Mutating a nanobody against an IS3 family transposase

Target, an IS3 family transposase sequence from Bacillaceae: NILDRNFQSDRPLEKLVTDITYLPYGQKQLYLSSILDLYNGEVIAFTIGDKQDTAFVLDTLDQLPMLPENCVLHSDQGSVYTSYEYQKAVKTKGITMSMSRKGTPADNASIESFHSSLKSETFYLNSLESTTTTIVEQTVETYIHYYNNIRIQTKLNNQPPVTYRQLAA

Starting nanobody, numbered sequentially along the chain: EVQLQASGGGLVQPGGSLRLSCAASGIIIGIAVMSWYRQAPGKQREVVATIAFSGYTDYQDSVEGRFTISRDMAKNTVYLQMNSLKPEDTAVYFCNALLLSSSSGNYWGQGTQVTVSS

In silico complex, binder last:
């Protein structure tokens, strides 16, 4: 499986992964589009929205900083990522696009782990009567900041992702 | 308007215990990252313990096993149980809430003094 070996990264901004996850609350749901750096699992771009169209994932892509040559961006074969507009934007940024095999979900432990942690740690919002779109947005924004800067990960020498990156520089 | 009121500090002998409380208003502590920080004289403020979201906790190495952060959602209050206190734990302790919004994300309480000496 090419995915297991090709997703190890020795430096920042070398290999990135992107996906969309659902954020249900009450009778509604929001979507979270994220781009993670496989070097340390850091979330380097994200967008929260009520639609998962091409504009949604382009907003996330546009948040990326200046990238080194030969940066690889991995995704599944979702229609937004295979769209002409997305492929064109990726190529314009000098990014090499990689995709999971057809019919196989994106098989990347880092973004799956991030989505799982986010959902399990914020799942209690679904039981709060007062949960609104604004509260969900604030919680996700706060969680991502916490995840990057505060939440300790054992695989990163018991450091949060941003600290791990800064100490290795 | 967010307000954090820290209390429970005091003077204690080495090996003793204290329990700090941080009562919050204007914010739901369950959707914020709640932390205790401390600042010893002449030193920078440092994070001691954090509790977040569904109850996930982290601790500074020097206090792990001795301090326990907890919260009571019904009282909207965060606690720091400090056991086996040492003179190096002497500091002003601050409660912090992190909840991002369009313009601000950090809210600080007034400090409460903890002094560990014989």
């Amino acid at each position: 499986n090419i995915l297991d070996r090709n997703f190890q990264s020795d430096r920042p901004l070398e290999k990135l992964v992107t996906d969309i996850t659902y954020l249900p609350y009450g009778q509604k749901q929001l979507y979270l589009s994220s781009i993670l750096d496989l070097y340390n699992g850091e979330v380097i771009a994200f967008t929260i929205g009520d639609k998962q169209d091409t504009a949604f994932v382009l907003d996330t892509l546009d948040q990326l900083p200046m990238l080194p040559e030969n940066c690889v961006l991995h995704s599944d074969q979702g229609s937004v990522y295979t769209s002409y507009e997305y492929q064109k934007a990726v190529k314009t940024k000098g990014i090499t696009m990689s995709m999971s095999r057809k019919g196989t979900p994106a098989d990347n432990a880092s973004i799956e782990s991030f989505h799982s942690s986010l959902k399990s740690e914020t799942f209690y919002l679904n039981s709060l009567e007062s949960t609104t779109t604004t509260i969900v947005e604030q919680t996700v924004e706060t969680y991502i900041h916490y995840y990057n800067n505060i939440r300790i990960q054992t695989k990163l020498n018991n450091q949060p992702p941003v600290t791990y990156r800064q100490l290795a520089a | 308007e967010v307000q954090l009121q820290a209390s429970g500090g005091g003077l204690v002998q080495p090996g003793g215990s204290l329990r700090l409380s941080c009562a919050a208003s204007g914010i739901i502590i369950g959707i914020a990252v709640m932390s205790w920080y401390r600042q010893a004289p002449g030193k920078q403020r440092e994070v001691v313990a954090t509790i977040a979201f569904s109850g996930y906790t982290d601790y500074q190495d020097s206090v792990e096993g001795r301090f326990t952060i907890s919260r009571d959602m019904a009282k909207n209050t965060v606690y720091l149980q400090m056991n086996s206190l040492k003179p190096e734990d002497t500091a002003v302790y601050f409660c912090n809430a992190l909840l991002l919004s369009s313009s601000s994300g950090n809210y600080w309480g007034q400090g409460t003094q903890v002094t560990v000496s014989s």

All structures and binding outcomes here come from prediction, and none from measurement.

Following V33L+F53T, the binder is predicted to bind much less tightly than the parent, here the starting design. No reliable pose emerges. In the parent, V33 in CDR1 rests on the target's Y146, while F53 in CDR2 touches target residues E121, T122, Y124, T139, T142, Y143 and Y146. A small, polar threonine probably cannot fill that space, though the pair leaves the blame uncertain.

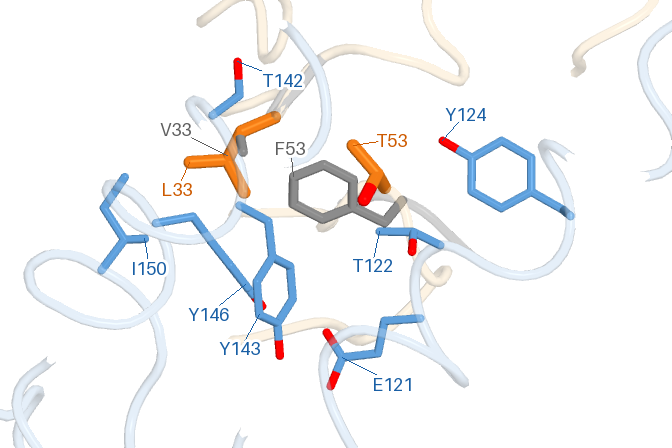
V33L+F53T laid onto the parent's pose near target Y124, Y143 and Y146, with old side chains gray, new ones orange and target residues blue. The close-ups each come from a single predicted structure, whose polar contacts are dashed; some don't hold up in repeat predictions, and the text doesn't count them.

The second trial puts A52L+Y56S in CDR2, and predicted binding goes up. L52 lies against the target's Y146 as alanine did, but offers more nonpolar surface. S56 gives up the tyrosine's contact with target R151 and only grazes E121. The binder's T50 and L98 now reach Y146, although F53 leaves it, and D58 gains a hydrogen bond to the target's I152 backbone while L100 loses one to Q138. Better packing around Y146 may explain the gain. This design becomes the parent.

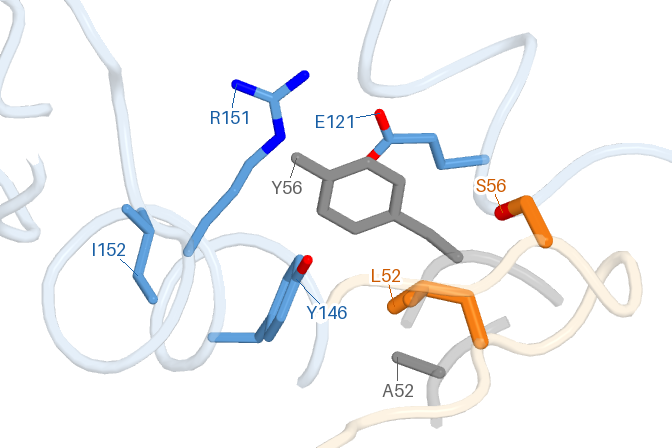
A52L+Y56S beside target E121, Y146, R151 and I152.

There is reason to expect that D58S+L100A makes binding much weaker. Serine in CDR2 loses the aspartate's hydrogen bond to the target's I152 backbone, and the binder's S54 comes away from target E121. In CDR3, A100 still touches target E141, T142 and H145, though with less side chain to bury. Either loss could matter.

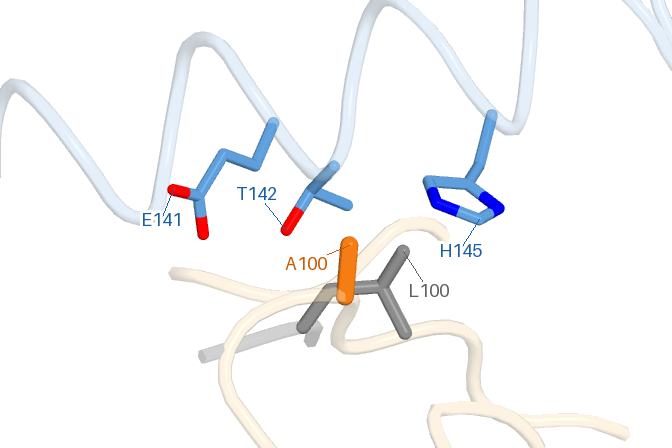
L100A beside target E141, T142 and H145.

With V33Q+S54L, predicted affinity falls sharply, and the model cannot place the binder with confidence. Glutamine puts a polar amide where valine meets the target's T142 and Y146. Leucine adds bulk where S54, in CDR2, sits close enough to target E121 for their backbones to hydrogen bond. Both are plausible misfits.

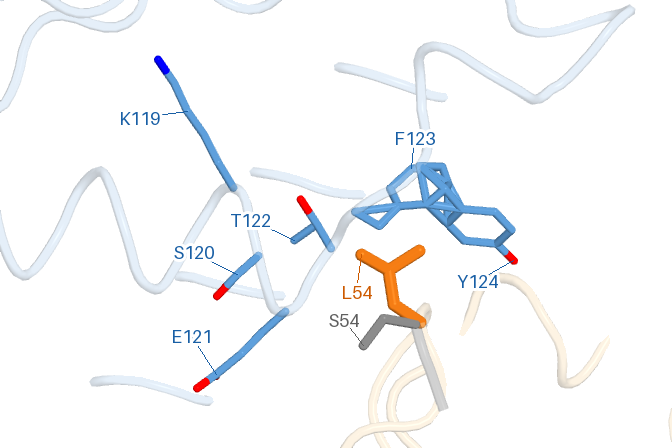
S54L laid onto the parent's pose near target S120, E121 and T122.

Y59F+L100T, compared with the parent, is predicted to reduce affinity. Position 59 in CDR2 only skims the target's I152 with either ring. T100, however, loses the leucine's packing on target E141, T142 and H145 and its backbone hydrogen bond to T142. The shorter, more polar side chain there is the likelier cause.

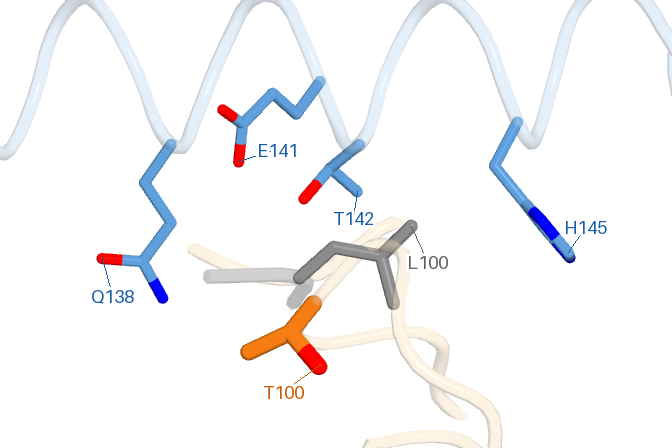
L100T beside target Q138, E141, T142 and H145.

Following Y59T+L99G, the binder is expected to bind less tightly. Position 59 stays marginal, while G99 in CDR3 trades a light touch on the target's Q138 and T142 for a backbone hydrogen bond to T142. The binder's S54, S56 and D58 gain hydrogen bonds, but S54 loses those to the target's E121 backbone and F53 leaves T122. A more flexible CDR3 may also carry a cost.

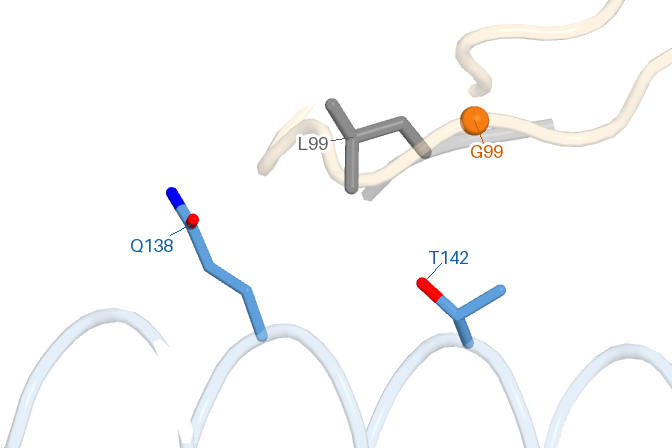
L99G beside target Q138 and T142.

Next comes F53S+D58A, and modelled binding drops steeply. No dependable pose remains. Serine removes the ring nestled among the target's T122, Y124, T139, T142 and Y143, and alanine cannot make the aspartate's hydrogen bond to target I152. Two CDR2 contact points thus go at once.

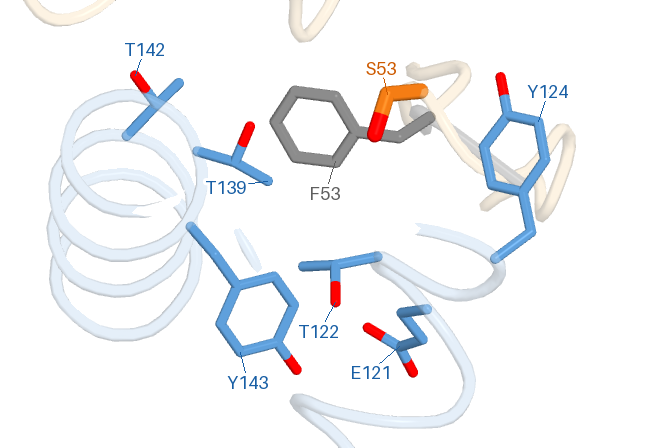
F53S laid onto the parent's pose near target T122, Y124 and Y143.

We can expect F53L+L98E to make binding far weaker. Again the pose is unresolved. Leucine keeps position 53 hydrophobic but lacks a flat face for the target's tyrosines. Glutamate puts a charge where L98, in CDR3, lies on target T142, H145 and Y146. Burying that charge could be costly, so the ring's loss need not be the whole story.

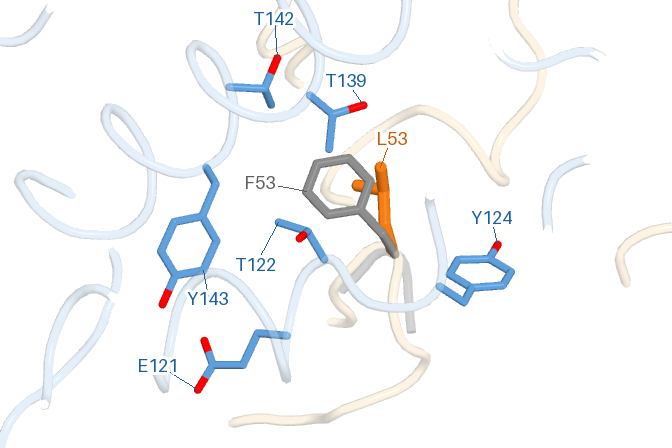
F53L laid onto the parent's pose near target Y124, T139 and Y143.

With D58T+S101G, computed affinity falls. Threonine, like serine earlier, loses the hydrogen bond to the target's I152 backbone and only brushes Y146. The binder's S54 also loses a hydrogen bond to target E121. Position 101 in CDR3 hardly meets the target either way, which points tentatively to the missing carboxylate.

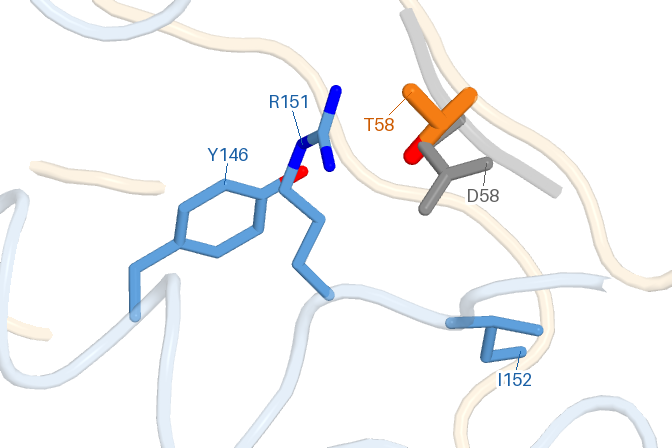
D58T beside target Y146, R151 and I152.

F53V+S54G is predicted to reduce affinity greatly relative to the parent. The binder has no convincing placement. Valine is probably too short to span the site between the target's T122 and Y143, and glycine may loosen the loop where it meets target E121.

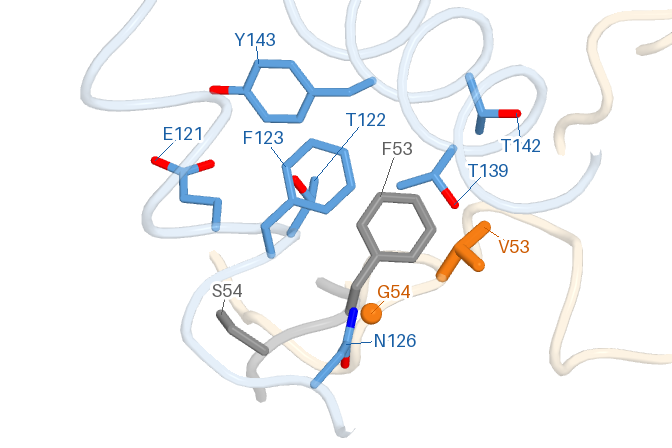
F53V+S54G laid onto the parent's pose near target E121, T122 and Y143.

Following L52M+F53P, the binder should bind far less tightly, according to the prediction. This pose is also uncertain. Methionine could plausibly cover the target's Y146 as leucine does, but proline removes the aromatic ring and constrains the CDR2 backbone. Every F53 replacement so far has lost the pose, albeit always alongside another mutation.

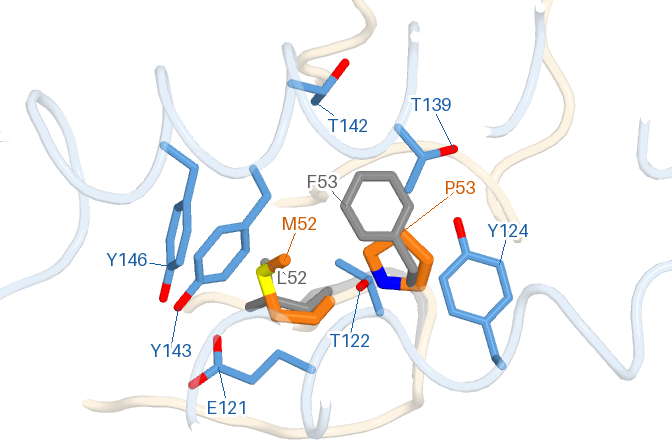
L52M+F53P laid onto the parent's pose near target Y124, Y143 and Y146.

For L100N+S101G, predicted binding is far below the parent's. Asparagine turns to hydrogen bond with the target's Q138, abandoning the leucine's packing on E141, T142 and H145. Both new residues hydrogen bond to target T142 through their backbones. These polar contacts apparently do not make up for the lost nonpolar cover.

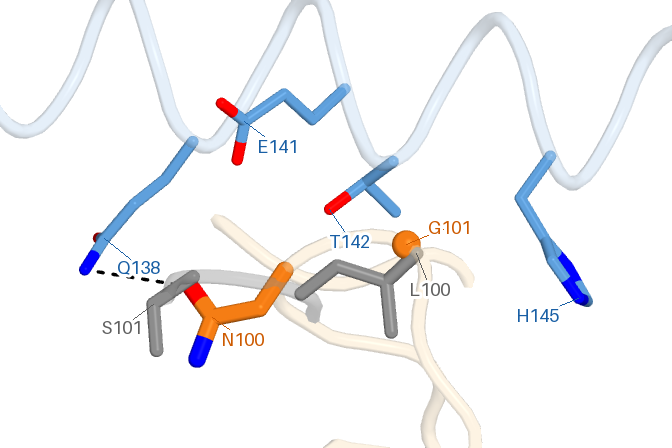
L100N+S101G beside target Q138, E141, T142 and H145.

Y59L+L98M can be expected to make binding weaker. L59 has no consistent contact with the target. M98 keeps the target's H145 and Y146 but exchanges T142 for I150, and the binder's D58 gains a hydrogen bond to Y146. These modest shifts do not clearly explain the decline.

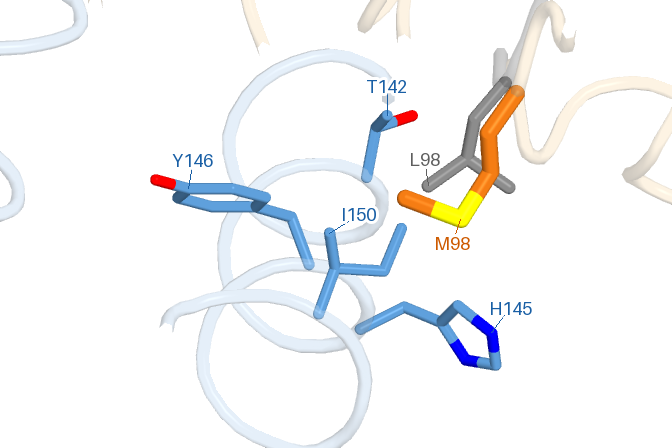
L98M beside target T142, H145, Y146 and I150.

With V33L+L98I, modelled affinity falls. L33 keeps the target's Y146 but loses T142, while I98 keeps T142 and H145 but loses Y146. The binder's D58 switches its hydrogen bond from target I152 to Y146. Shape seems to matter even among similar hydrophobic residues. A pose survives with L33, hinting that F53T did the greater damage in the first trial.

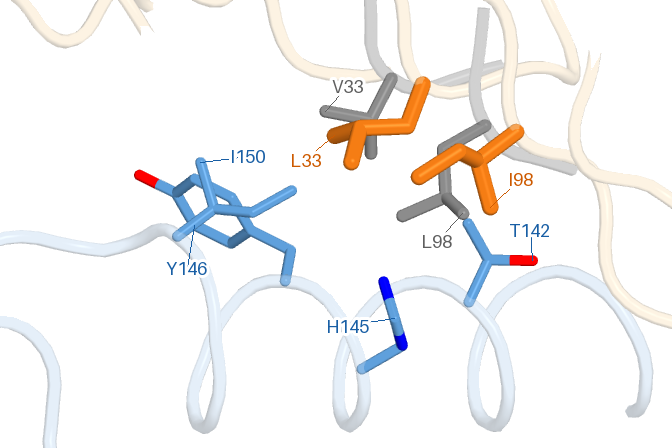
V33L+L98I beside target T142, H145, Y146 and I150.

L99D+L100A, set against the parent, is predicted to lower affinity. Aspartate hardly touches the target's T142 and brings a negative charge to the helix carrying E141. Alanine keeps only T142, losing E141, H145 and the backbone hydrogen bond, and the binder's L98 slides from target T142 toward I150. CDR3 appears to lose much of its hold on this helix.

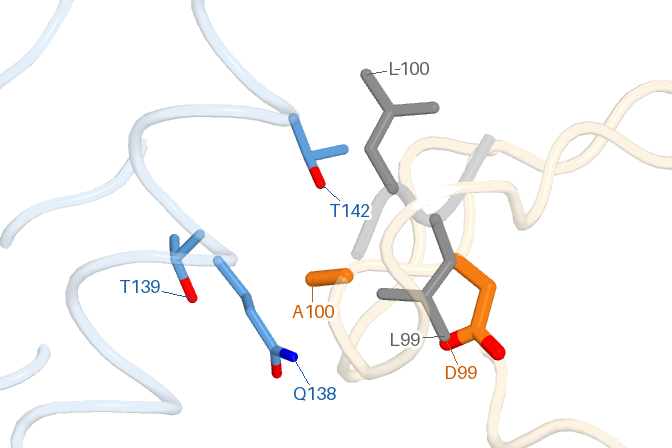
L99D+L100A near target Q138, T139 and T142, with the old binder laid onto the new pose.

Following L98A+L99W, the binder is predicted to bind more tightly. Alanine withdraws from the target's Y146 and only grazes T142 and H145, but tryptophan lays its broad ring on Q138 and T139, where leucine made little contact. The binder's T50 reaches target I150. Its S54 and S56 now hydrogen bond to the E121 side chain, while the bonds to the target's E121 and I152 backbones disappear. Tryptophan is the natural explanation, perhaps with alanine making room, but neither is tested alone. This design becomes the parent.

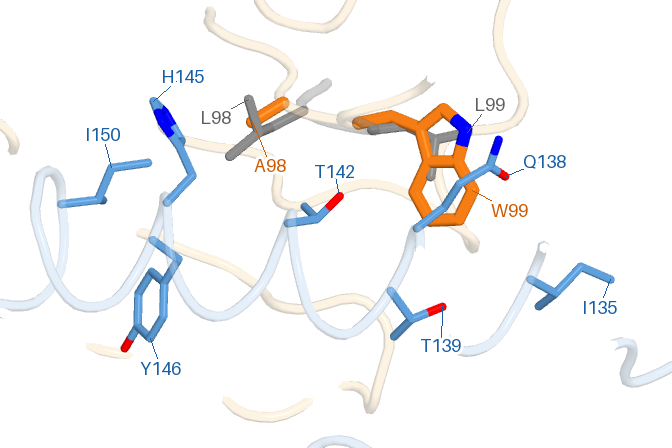
L98A+L99W beside target Q138, T139, T142, H145 and Y146.

Putting D58E+S101R on the binder sends predicted binding far down. Glutamate keeps the hydrogen bond that D58 now makes to the target's Y146, and arginine only skims Q138. Elsewhere, the binder's V33, F53 and S54 lose packing on target T142, T122 and E121, respectively. The longer side chains may shift the binder, though the local contacts do not show how.

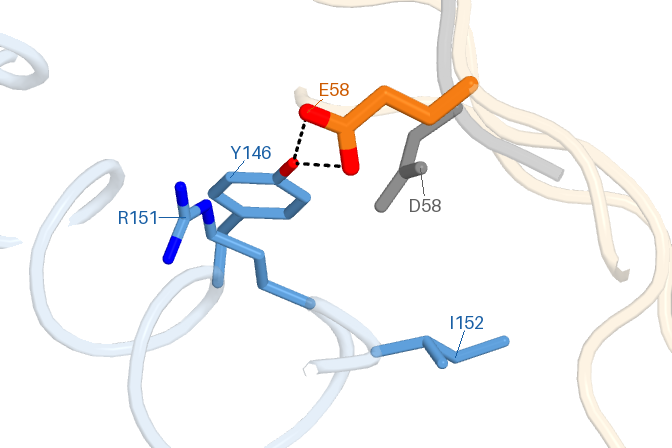
D58E beside target Y146, R151 and I152.

There is reason to expect that V33I+S101R makes binding weaker. Isoleucine adds the target's Y143 to the valine's contacts, and arginine again stays peripheral. The binder's F53 and S54 once more lose packing on target T122 and E121, although S54 gains a backbone hydrogen bond. Since both R101 variants share these losses, the arginine may be responsible.

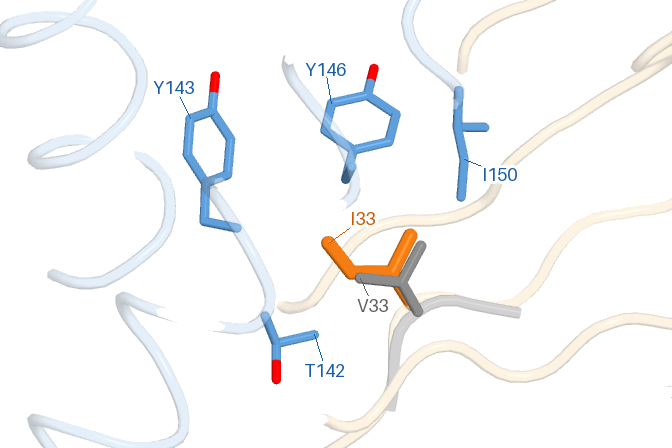
V33I beside target T142, Y143, Y146 and I150.

The best design overall carries A52L+Y56S+L98A+L99W. It has a confidently modelled interface and is predicted to bind far better than the starting nanobody.

Final sequence: EVQLQASGGGLVQPGGSLRLSCAASGIIIGIAVMSWYRQAPGKQREVVATILFSGSTDYQDSVEGRFTISRDMAKNTVYLQMNSLKPEDTAVYFCNAAWLSSSSGNYWGQGTQVTVSS

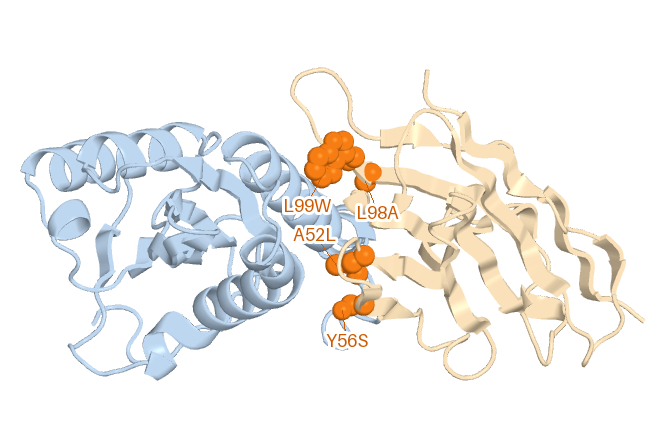
The final complex, with the target pale blue, the binder pale orange and side chains that differ from the start as orange spheres.

The predictions favor a binder that covers the target's helical face from Q138 to Y146 with well-fitted hydrophobic side chains. On the binder, that means the F53 ring among target T122, Y124, T139, T142 and Y143, with V33 and L52 against Y146. In CDR3 it means tryptophan at 99 on target Q138 and T139, paired with alanine at 98, and leucine at 100 across E141, T142 and H145.

Around this core, the models favor serines at binder positions 54 and 56 for the target's E121, and aspartate at 58 for Y146 or the I152 backbone. The binder's V47, T50, Q60 and D61 extend the interface over target I150, I152 and N158. Because every trial pairs two mutations, these preferences remain inferences. They argue against removing the ring at 53, enlarging 33, replacing D58, putting small or polar residues at 100 or arginine at 101, and trading that leucine's packing for extra hydrogen bonds.